Engineer: The target is a DUF2778 domain-containing protein from Pseudomonadota: MTWVYDVKKKTFELNGKYQFSALYAGAPGYKNDPEFECVVNKGPLPRGRYRITGIPFTHHHAGKFTLRLEPYKSNNMCGRSGFLIHGDSTRHPGEASNGCIIVGPKHRKAIWESNDKEVVVI

The starting antibody Fv, numbered sequentially along each chain, is: VH: QVQLVQSGAEVKKPGASVKVSCKASGYTFTHYPINWVRQAPRQGLEWMGMIFANNSLTRYAQKFKDRVTMTRDTSTSTVYMELSSLRSEDTAVYYCARGLSPEIPHALAYWGQGTLVTVSS VL: DIVMTQTPLSLSVTPGQPASISCRSSESLVNDDGNTGLYWYLHKPGQPPQLLIYLVSNRASGVPDRFSGSGSGTDFTLKISRVEAEDVGVYYCMQRKDPTRTFGGGTKVEIK

The two are predicted to dock like this:
């Protein structure tokens, strides 16, 4: 089964069924708009197919229960790399993403515990 | 520097298709979408759609979505717009256009020279 | 689709006099990113359209400072403080509120 993340709608679906919403993807001024996907360090992650790799980890900036997204080779990433699913900044809400998907800890846990490691970004 | 060079004028009969090319140079082709805008005689500008050069995804204006197909060839840095089932109302100058910068991609700053397509019976 | 209404349809202006063009949208042009997606173009016959103003009020490079844009929400204005002969053409506003784009109907500016 494959997760589908819709950048504009900020929605996660599984098997065509809505599950929950992310908070945002992309930096202030660039959030949730796939037309910015090639803007390095600002736009949301490029549309394409990704897989969740490794296990959840604590990232030095992104915090606890961070999920690593690895793009398929077939994606054109516009030279961008290092994408994650992680939580929002408590100090600066709305400013935690340079392209990564920002979503609450309950929902990150649900993604991991589903055992579905494929994420299609649209 | 940034240049968009379009294919030459075309004359078509109603019901035919036309495929206009737009060759890009002077920038990293895959980092910018290409938009298509047309103007019929005595009419305003009309946005037809766009193609993302990085992944070939498209967005089409509702009016054209059943008749337009946009494609790209990264090896030649060229986009194509194909309009099928031509009518006399499709007689227009067709432009390709690119955004100003990565940070301001929606401001269409660089334009091709235009391609006149004439549809006549 | 978002409808863009431009007024007037045409202007006949004495050289050196100001001109003002109005553009109204059927809904707010504020995007989720906080930007207001309103753009102005000048189209002269035989030439491609030229970007004048982006994101309501920012002049594109090489555009004289006699051009200014203003407005918010649904109501926008392009002003030319002193019209010159080279300013003749058809002016278009364009909205971009993701995912849509539409142009206004155009305003023809002529010299008396």
């Amino acid at each position: 089964m494959t997760w589908v993340y819709d950048v504009k709608k900020k929605t996660f679906e599984l098997n065509g069924k809505y599950q929950f919403s992310a908070l945002y993807a992309g930096a202030p001024g660039y959030k949730n708009d796939p037309e910015f996907e090639c803007v390095v360090n600002k736009g949301p992650l490029p549309r394409g197919r990704y897989r969740i790799t490794g296990i959840p980890f604590t990232h030095h900036h992104a915090g606890k229960f961070t999920l690593r997204l690895e793009p398929y080779k077939s994606n054109n990433m516009c030279g961008r790399s290092g994408f994650l699913i992680h939580g929002d900044s408590t100090r600066h809400p709305g400013e935690a993403s340079n392209g990564c998907i920002i979503v609450g800890p309950k929902h990150r846990k649900a993604i991991w515990e589903s055992n579905d490691k494929e994420v299609v970004v649209i | 520097q940034v240049q968009l060079v379009q294919s030459g004028a075309e004359v078509k009969k109603p019901g035919a298709s036309v495929k206009v090319s737009c060759k890009a140079s002077g920038y990293t082709f895959t980092h910018y979408p290409i938009n298509w805008v047309r103007q019929a005689p005595r009419q305003g500008l009309e946005w037809m759609g766009m193609i993302f050069a990085n992944n070939s995804l498209t967005r089409y204006a509702q009016k054209f979505k059943d008749r337009v197909t946009m494609t790209r060839d990264t090896s030649t840095s060229t986009v194509y717009m194909e309009l099928s089932s031509l009518r006399s109302e499709d007689t227009a100058v067709y432009y390709c256009a690119r955004g100003l910068s990565p940070e301001i991609p929606h401001a269409l700053a660089y334009w091709g020279q235009g391609t006149l397509v004439t549809v006549s019976s | 689709d978002i409808v863009m209404t431009q007024t007037p349809l045409s202007l006949s202006v004495t050289p050196g006099q100001p001109a003002s063009i109005s553009c109204r949208s059927s809904e707010s042009l504020v995007n989720d990113d906080g930007n207001t997606g309103l753009y102005w173009y000048l189209h002269k016959p035989g030439q491609p359209p030229q970007l004048l103003i982006y994101l309501v009020s920012n002049r594109a490079s090489g555009v004289p400072d006699r051009f200014s844009g203003s407005g918010s929400g649904t109501d926008f204005t392009l002003k030319i403080s002193r019209v010159e002969a080279e300013d003749v053409g058809v002016y278009y506003c364009m909205q971009r509120k993701d995912p849509t784009r539409t142009f206004g109907g155009g305003t023809k500016v002529e010299i008396k």

Analyst: All structures and binding effects here are computed predictions, not laboratory measurements.

Engineer: Light Asn35, in CDR-L1, grazes target Gly29. Is binding lost with Asn35 to Ile?

Analyst: No, a gain is predicted, and the edit carries forward. Ile makes no steady contact, but light Asp33 gains a hydrogen bond to the target Gly29 backbone. Heavy Pro105 now rests against target Glu35, and heavy His106 switches its hydrogen bond from target Glu35 to target Asp33. The benefit may be indirect.

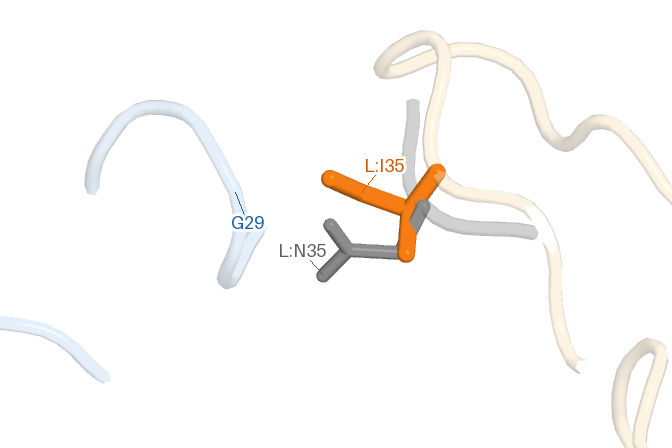
Light Asn35 to Ile near target Gly29, with the old side chain gray, the new one orange and the target blue. Each close-up shows one of several predicted models, with close polar atoms joined by dashes; a bond that most other predictions lack is treated as absent in the text.

Engineer: Light Arg101, in CDR-L3, forms a salt bridge with target Glu35. What's the likely effect of Arg101 to Asn?

Analyst: Likely a large loss in binding against the best design so far. No reliable complex emerges, perhaps because the shorter, neutral Asn cannot balance the glutamate's charge.

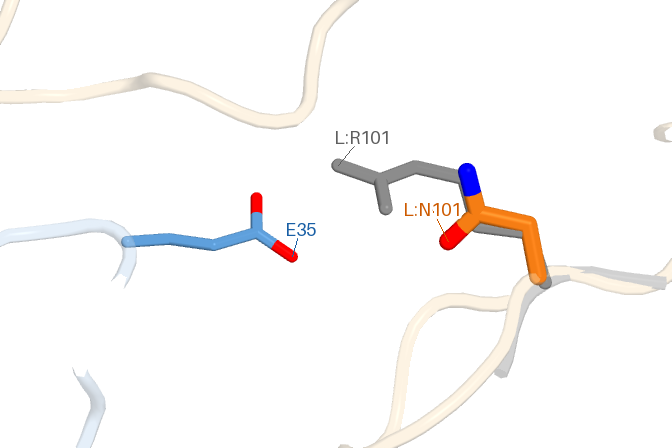
Light Arg101 to Asn, overlaid on the earlier pose beside target Glu35.

Engineer: Heavy Asn55, in CDR-H2, hydrogen-bonds to target Glu37. If we swap in Asn55 to Tyr, does the binder hold on any differently?

Analyst: Yes, its predicted hold is far weaker, and its placement becomes uncertain. The ring may be too bulky for a spot that suits a small amide.

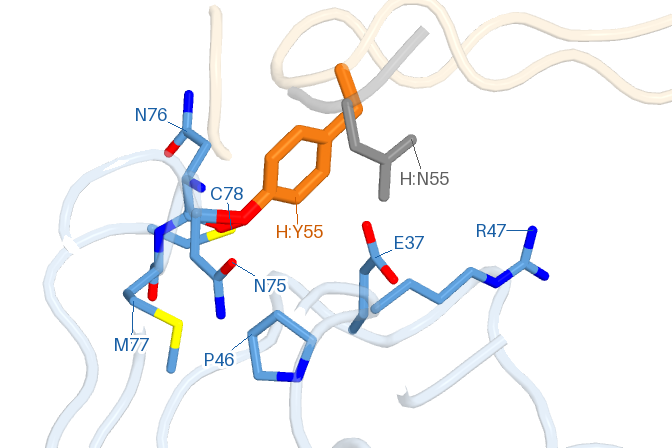
Heavy Asn55 to Tyr, with target residues including Glu37, Arg47 and Asn76.

Engineer: Is binding lost with heavy Asn55 to Trp, replacing that same partner of target Glu37?

Analyst: Yes, predicted binding declines sharply, with no dependable pose. Trp can donate a hydrogen bond, but probably not with Asn's geometry.

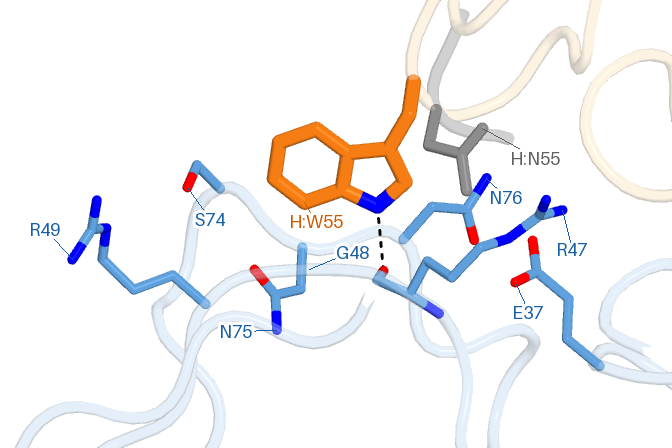
Heavy Asn55 to Trp, with target residues including Glu37, Arg47 and Arg49.

Engineer: Light Arg96, in CDR-L3, forms salt bridges with target Asp33 and Glu35. What's the likely effect of Arg96 to Ile?

Analyst: Likely a large loss in binding. The model cannot place the antibody with confidence, plausibly because a hydrophobic side chain offers those acids no charged partner.

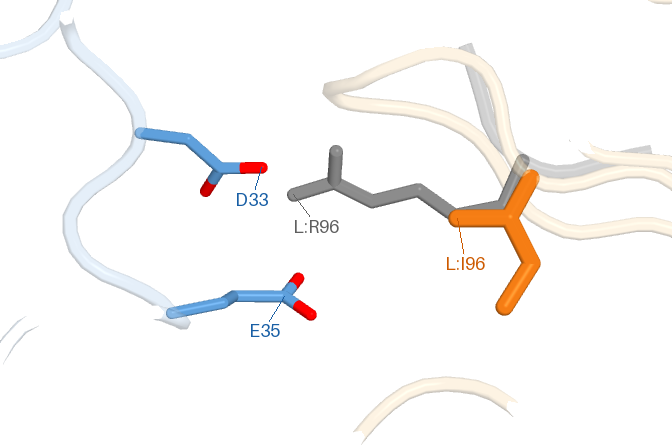
Light Arg96 to Ile beside target Asp33 and Glu35.

Engineer: If we swap in heavy Asn55 to Arg, changing the residue that hydrogen-bonds to target Glu37, does the hold differ?

Analyst: Yes, it is predicted to be much weaker, and no clear pose forms. Arg could in principle pair with glutamate, so together with Tyr and Trp, this suggests that size and geometry matter more here than charge.

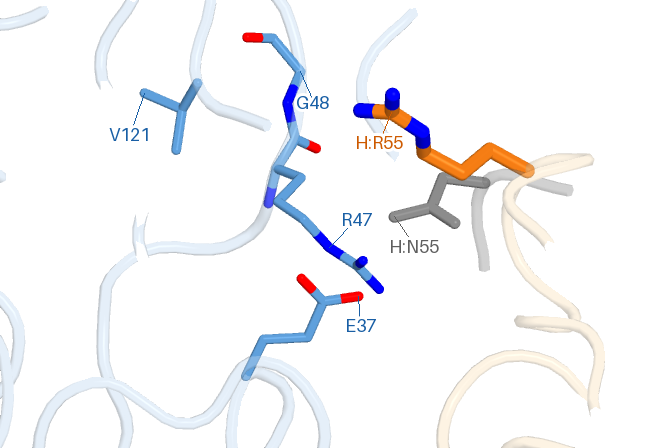
Heavy Asn55 to Arg, overlaid on the earlier pose near target Glu37 and Arg47.

Engineer: Heavy Pro105, in CDR-H3, lies against target Glu35 and Phe36, while light Arg96 pairs with target Asp33 and Glu35. Is binding lost with Pro105 to Leu plus Arg96 to Ile?

Analyst: Yes, modelled binding falls steeply, leaving no trustworthy contacts. The light edit does that alone, so we cannot judge heavy Leu105 separately.

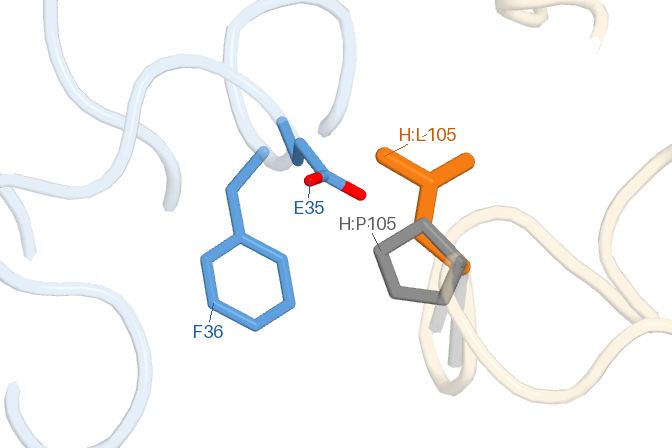
Heavy Pro105 to Leu, overlaid on the earlier pose beside target Glu35 and Phe36.

Engineer: What's the likely effect of light Arg96 to Lys, keeping a positive charge by target Asp33 and Glu35?

Analyst: Likely a large loss in binding. Lys keeps the salt bridge to target Asp33 but loses Glu35, although heavy His106 gains a hydrogen bond to that glutamate. Arginine's broad guanidinium group seems to span the acids in a way that lysine's amine cannot.

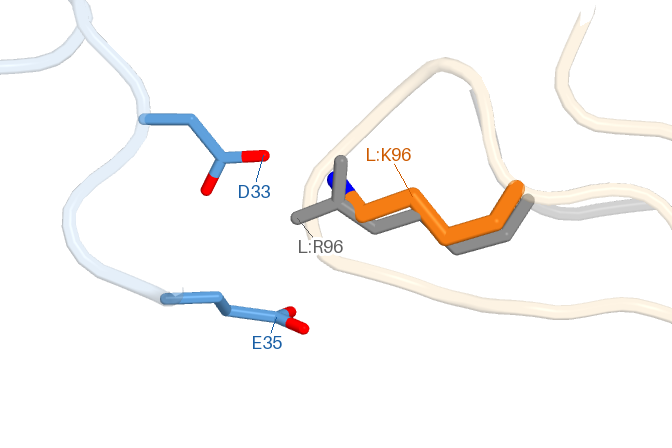
Light Arg96 to Lys beside target Asp33 and Glu35.

Engineer: If we swap in light Arg96 to Asp, facing those same target acids, does the binder hold on differently?

Analyst: Yes, it is expected to hold far less well, and its position is unresolved. Asp presumably turns attraction into repulsion.

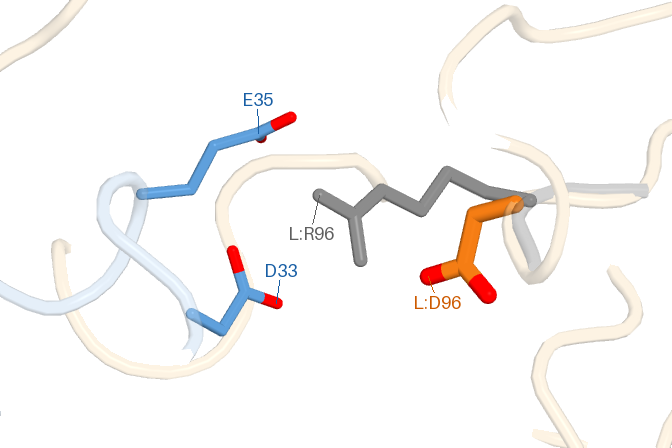
Light Arg96 to Asp, overlaid on the earlier pose beside target Asp33 and Glu35.

Engineer: Heavy Pro102, in CDR-H3, only brushes target Glu35, Phe36 and Val39. Is binding lost with Pro102 to Leu?

Analyst: No, a large gain is predicted, making this the best design so far. Leu only skims target Phe36, Cys38 and Val39. Elsewhere, light Asp33 gains contact with target Pro28, and heavy Glu103 loses contact with target Val39. These shifts don't explain so large a gain. Removing proline's backbone constraint may let the loop settle better.

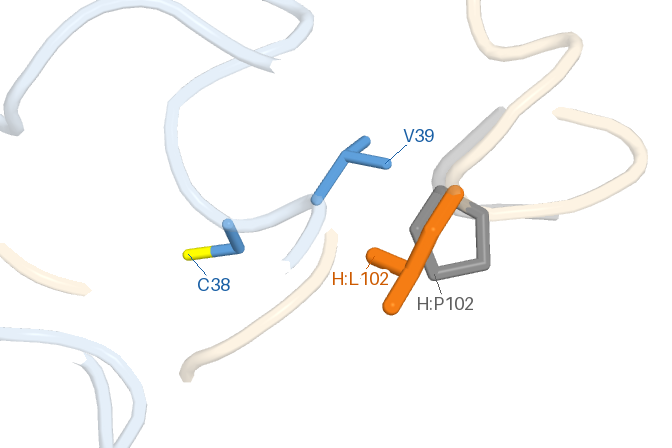
Heavy Pro102 to Leu near target Cys38 and Val39.

Engineer: Heavy Phe52, in CDR-H2, presses against target Pro34, Glu35 and Arg47, and light Ile35 grazes target Gly29. What's the likely effect of Phe52 to Ile with Ile35 to Leu?

Analyst: Likely a large loss in binding, with no convincing complex. Losing the aromatic ring's broad surface is a plausible cause, but neither edit is isolated.

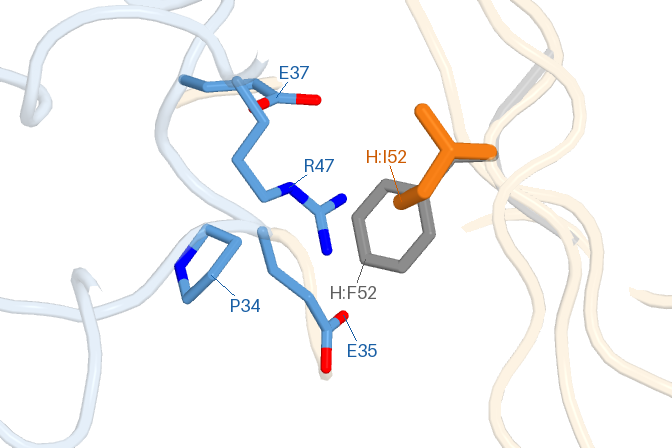
Heavy Phe52 to Ile, overlaid on the earlier pose near target Pro34, Glu35, Glu37 and Arg47.

Engineer: In CDR-H3, heavy Glu103 touches target Tyr30, while heavy His106 hydrogen-bonds to target Asp33 and rests on Glu35 and Phe36. If we swap in Glu103 to Phe and His106 to Ala, does the hold change?

Analyst: Yes, the predicted hold weakens. Phe contacts target Tyr30 and Val39, but Ala scarcely reaches target Glu35. Light Arg96 gains packing against that glutamate, while heavy Phe52 loses target Pro34 and light Asp33 loses target Pro28. Losing the histidine's contacts may outweigh anything Phe adds, though the edits cannot be separated.

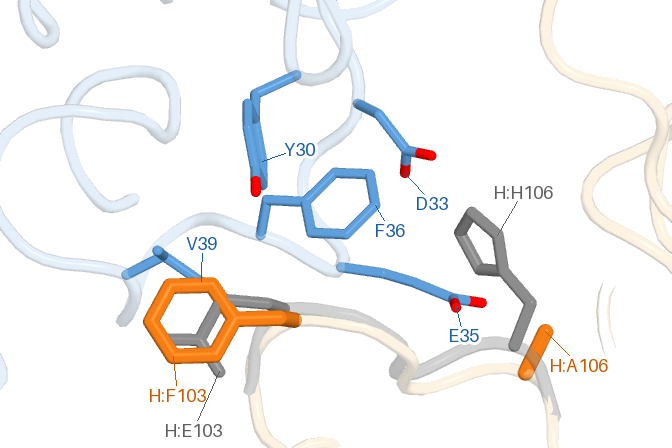
Heavy Glu103 to Phe and His106 to Ala, with target Tyr30, Asp33, Glu35, Phe36 and Val39.

Engineer: Light Asp33, in CDR-L1, touches target Pro28, Gly29 and Lys31 and hydrogen-bonds to the target backbone from Gly29 to Lys31. Light Pro99, in CDR-L3, has no steady contact. Is binding lost with Asp33 to Glu plus Pro99 to Asp?

Analyst: No, predicted binding improves, and both edits carry forward. Light Glu33 keeps the backbone bond to target Gly29 and contact with Gly29 and Lys31. Light Asp99 lies against target Lys8 and forms a salt bridge with it. Light Ile35 settles onto target Gly29, while heavy Arg59 loses its salt bridge to target Glu35. The new charge pair may help, but neither edit earns sole credit.

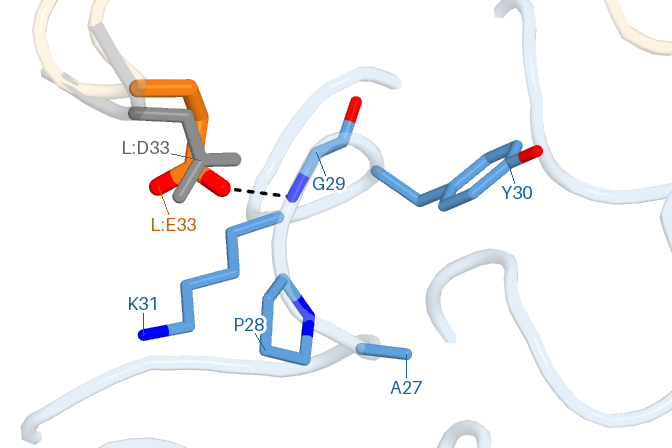
Light Asp33 to Glu beside target residues Ala27 through Lys31.

Engineer: What's the likely effect of light Asp99 to Ser, replacing that partner of target Lys8?

Analyst: Likely no real change in binding, so Asp99 stays. Ser only brushes target Lys8 and Glu35, but light Asp98 takes over the packing and salt bridge with Lys8, which probably compensates.

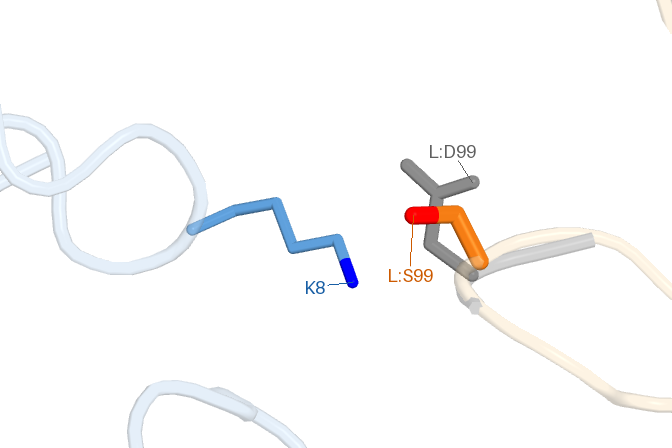
Light Asp99 to Ser near target Lys8.

Engineer: Which design is best overall?

Analyst: The one combining heavy Pro102 to Leu with light Asp33 to Glu, Asn35 to Ile and Pro99 to Asp. It has a confidently modelled interface and is predicted to bind far better than the start: VH: QVQLVQSGAEVKKPGASVKVSCKASGYTFTHYPINWVRQAPRQGLEWMGMIFANNSLTRYAQKFKDRVTMTRDTSTSTVYMELSSLRSEDTAVYYCARGLSLEIPHALAYWGQGTLVTVSS VL: DIVMTQTPLSLSVTPGQPASISCRSSESLVNDEGITGLYWYLHKPGQPPQLLIYLVSNRASGVPDRFSGSGSGTDFTLKISRVEAEDVGVYYCMQRKDDTRTFGGGTKVEIK

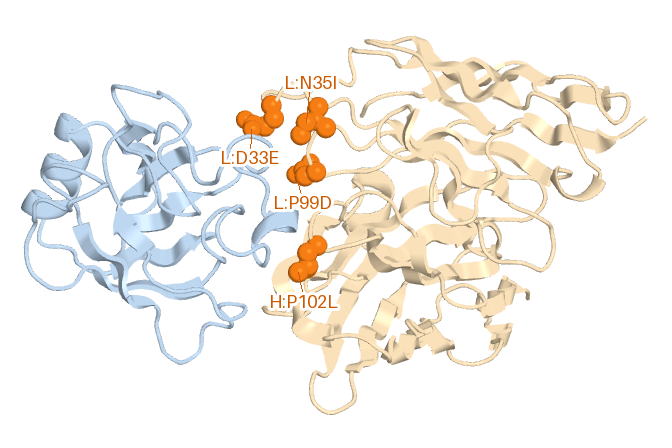
The whole final complex, with the target pale blue, the binder pale orange and side chains that differ from the start as orange spheres.

Engineer: What does this target want from a binder?

Analyst: The predictions favor a close match to its acidic stretch from Asp33 to Glu37, most of it helical. That means arginines at light 96, pairing with target Asp33 and Glu35, and at light 101, pairing with Glu35, plus a compact Asn at heavy 55 for target Glu37. The rings of heavy Phe52, Pro105 and His106 pack around target Glu35, though they are only changed in paired edits.

At the margins, the predictions favor Leu at heavy 102, Ile at light 35, and Glu at light 33 together with Asp at light 99. An acid at either light 98 or 99 seems able to serve target Lys8. They disfavor bulky residues at heavy 55, Asn at light 101, and every tested replacement of light Arg96, even Lys.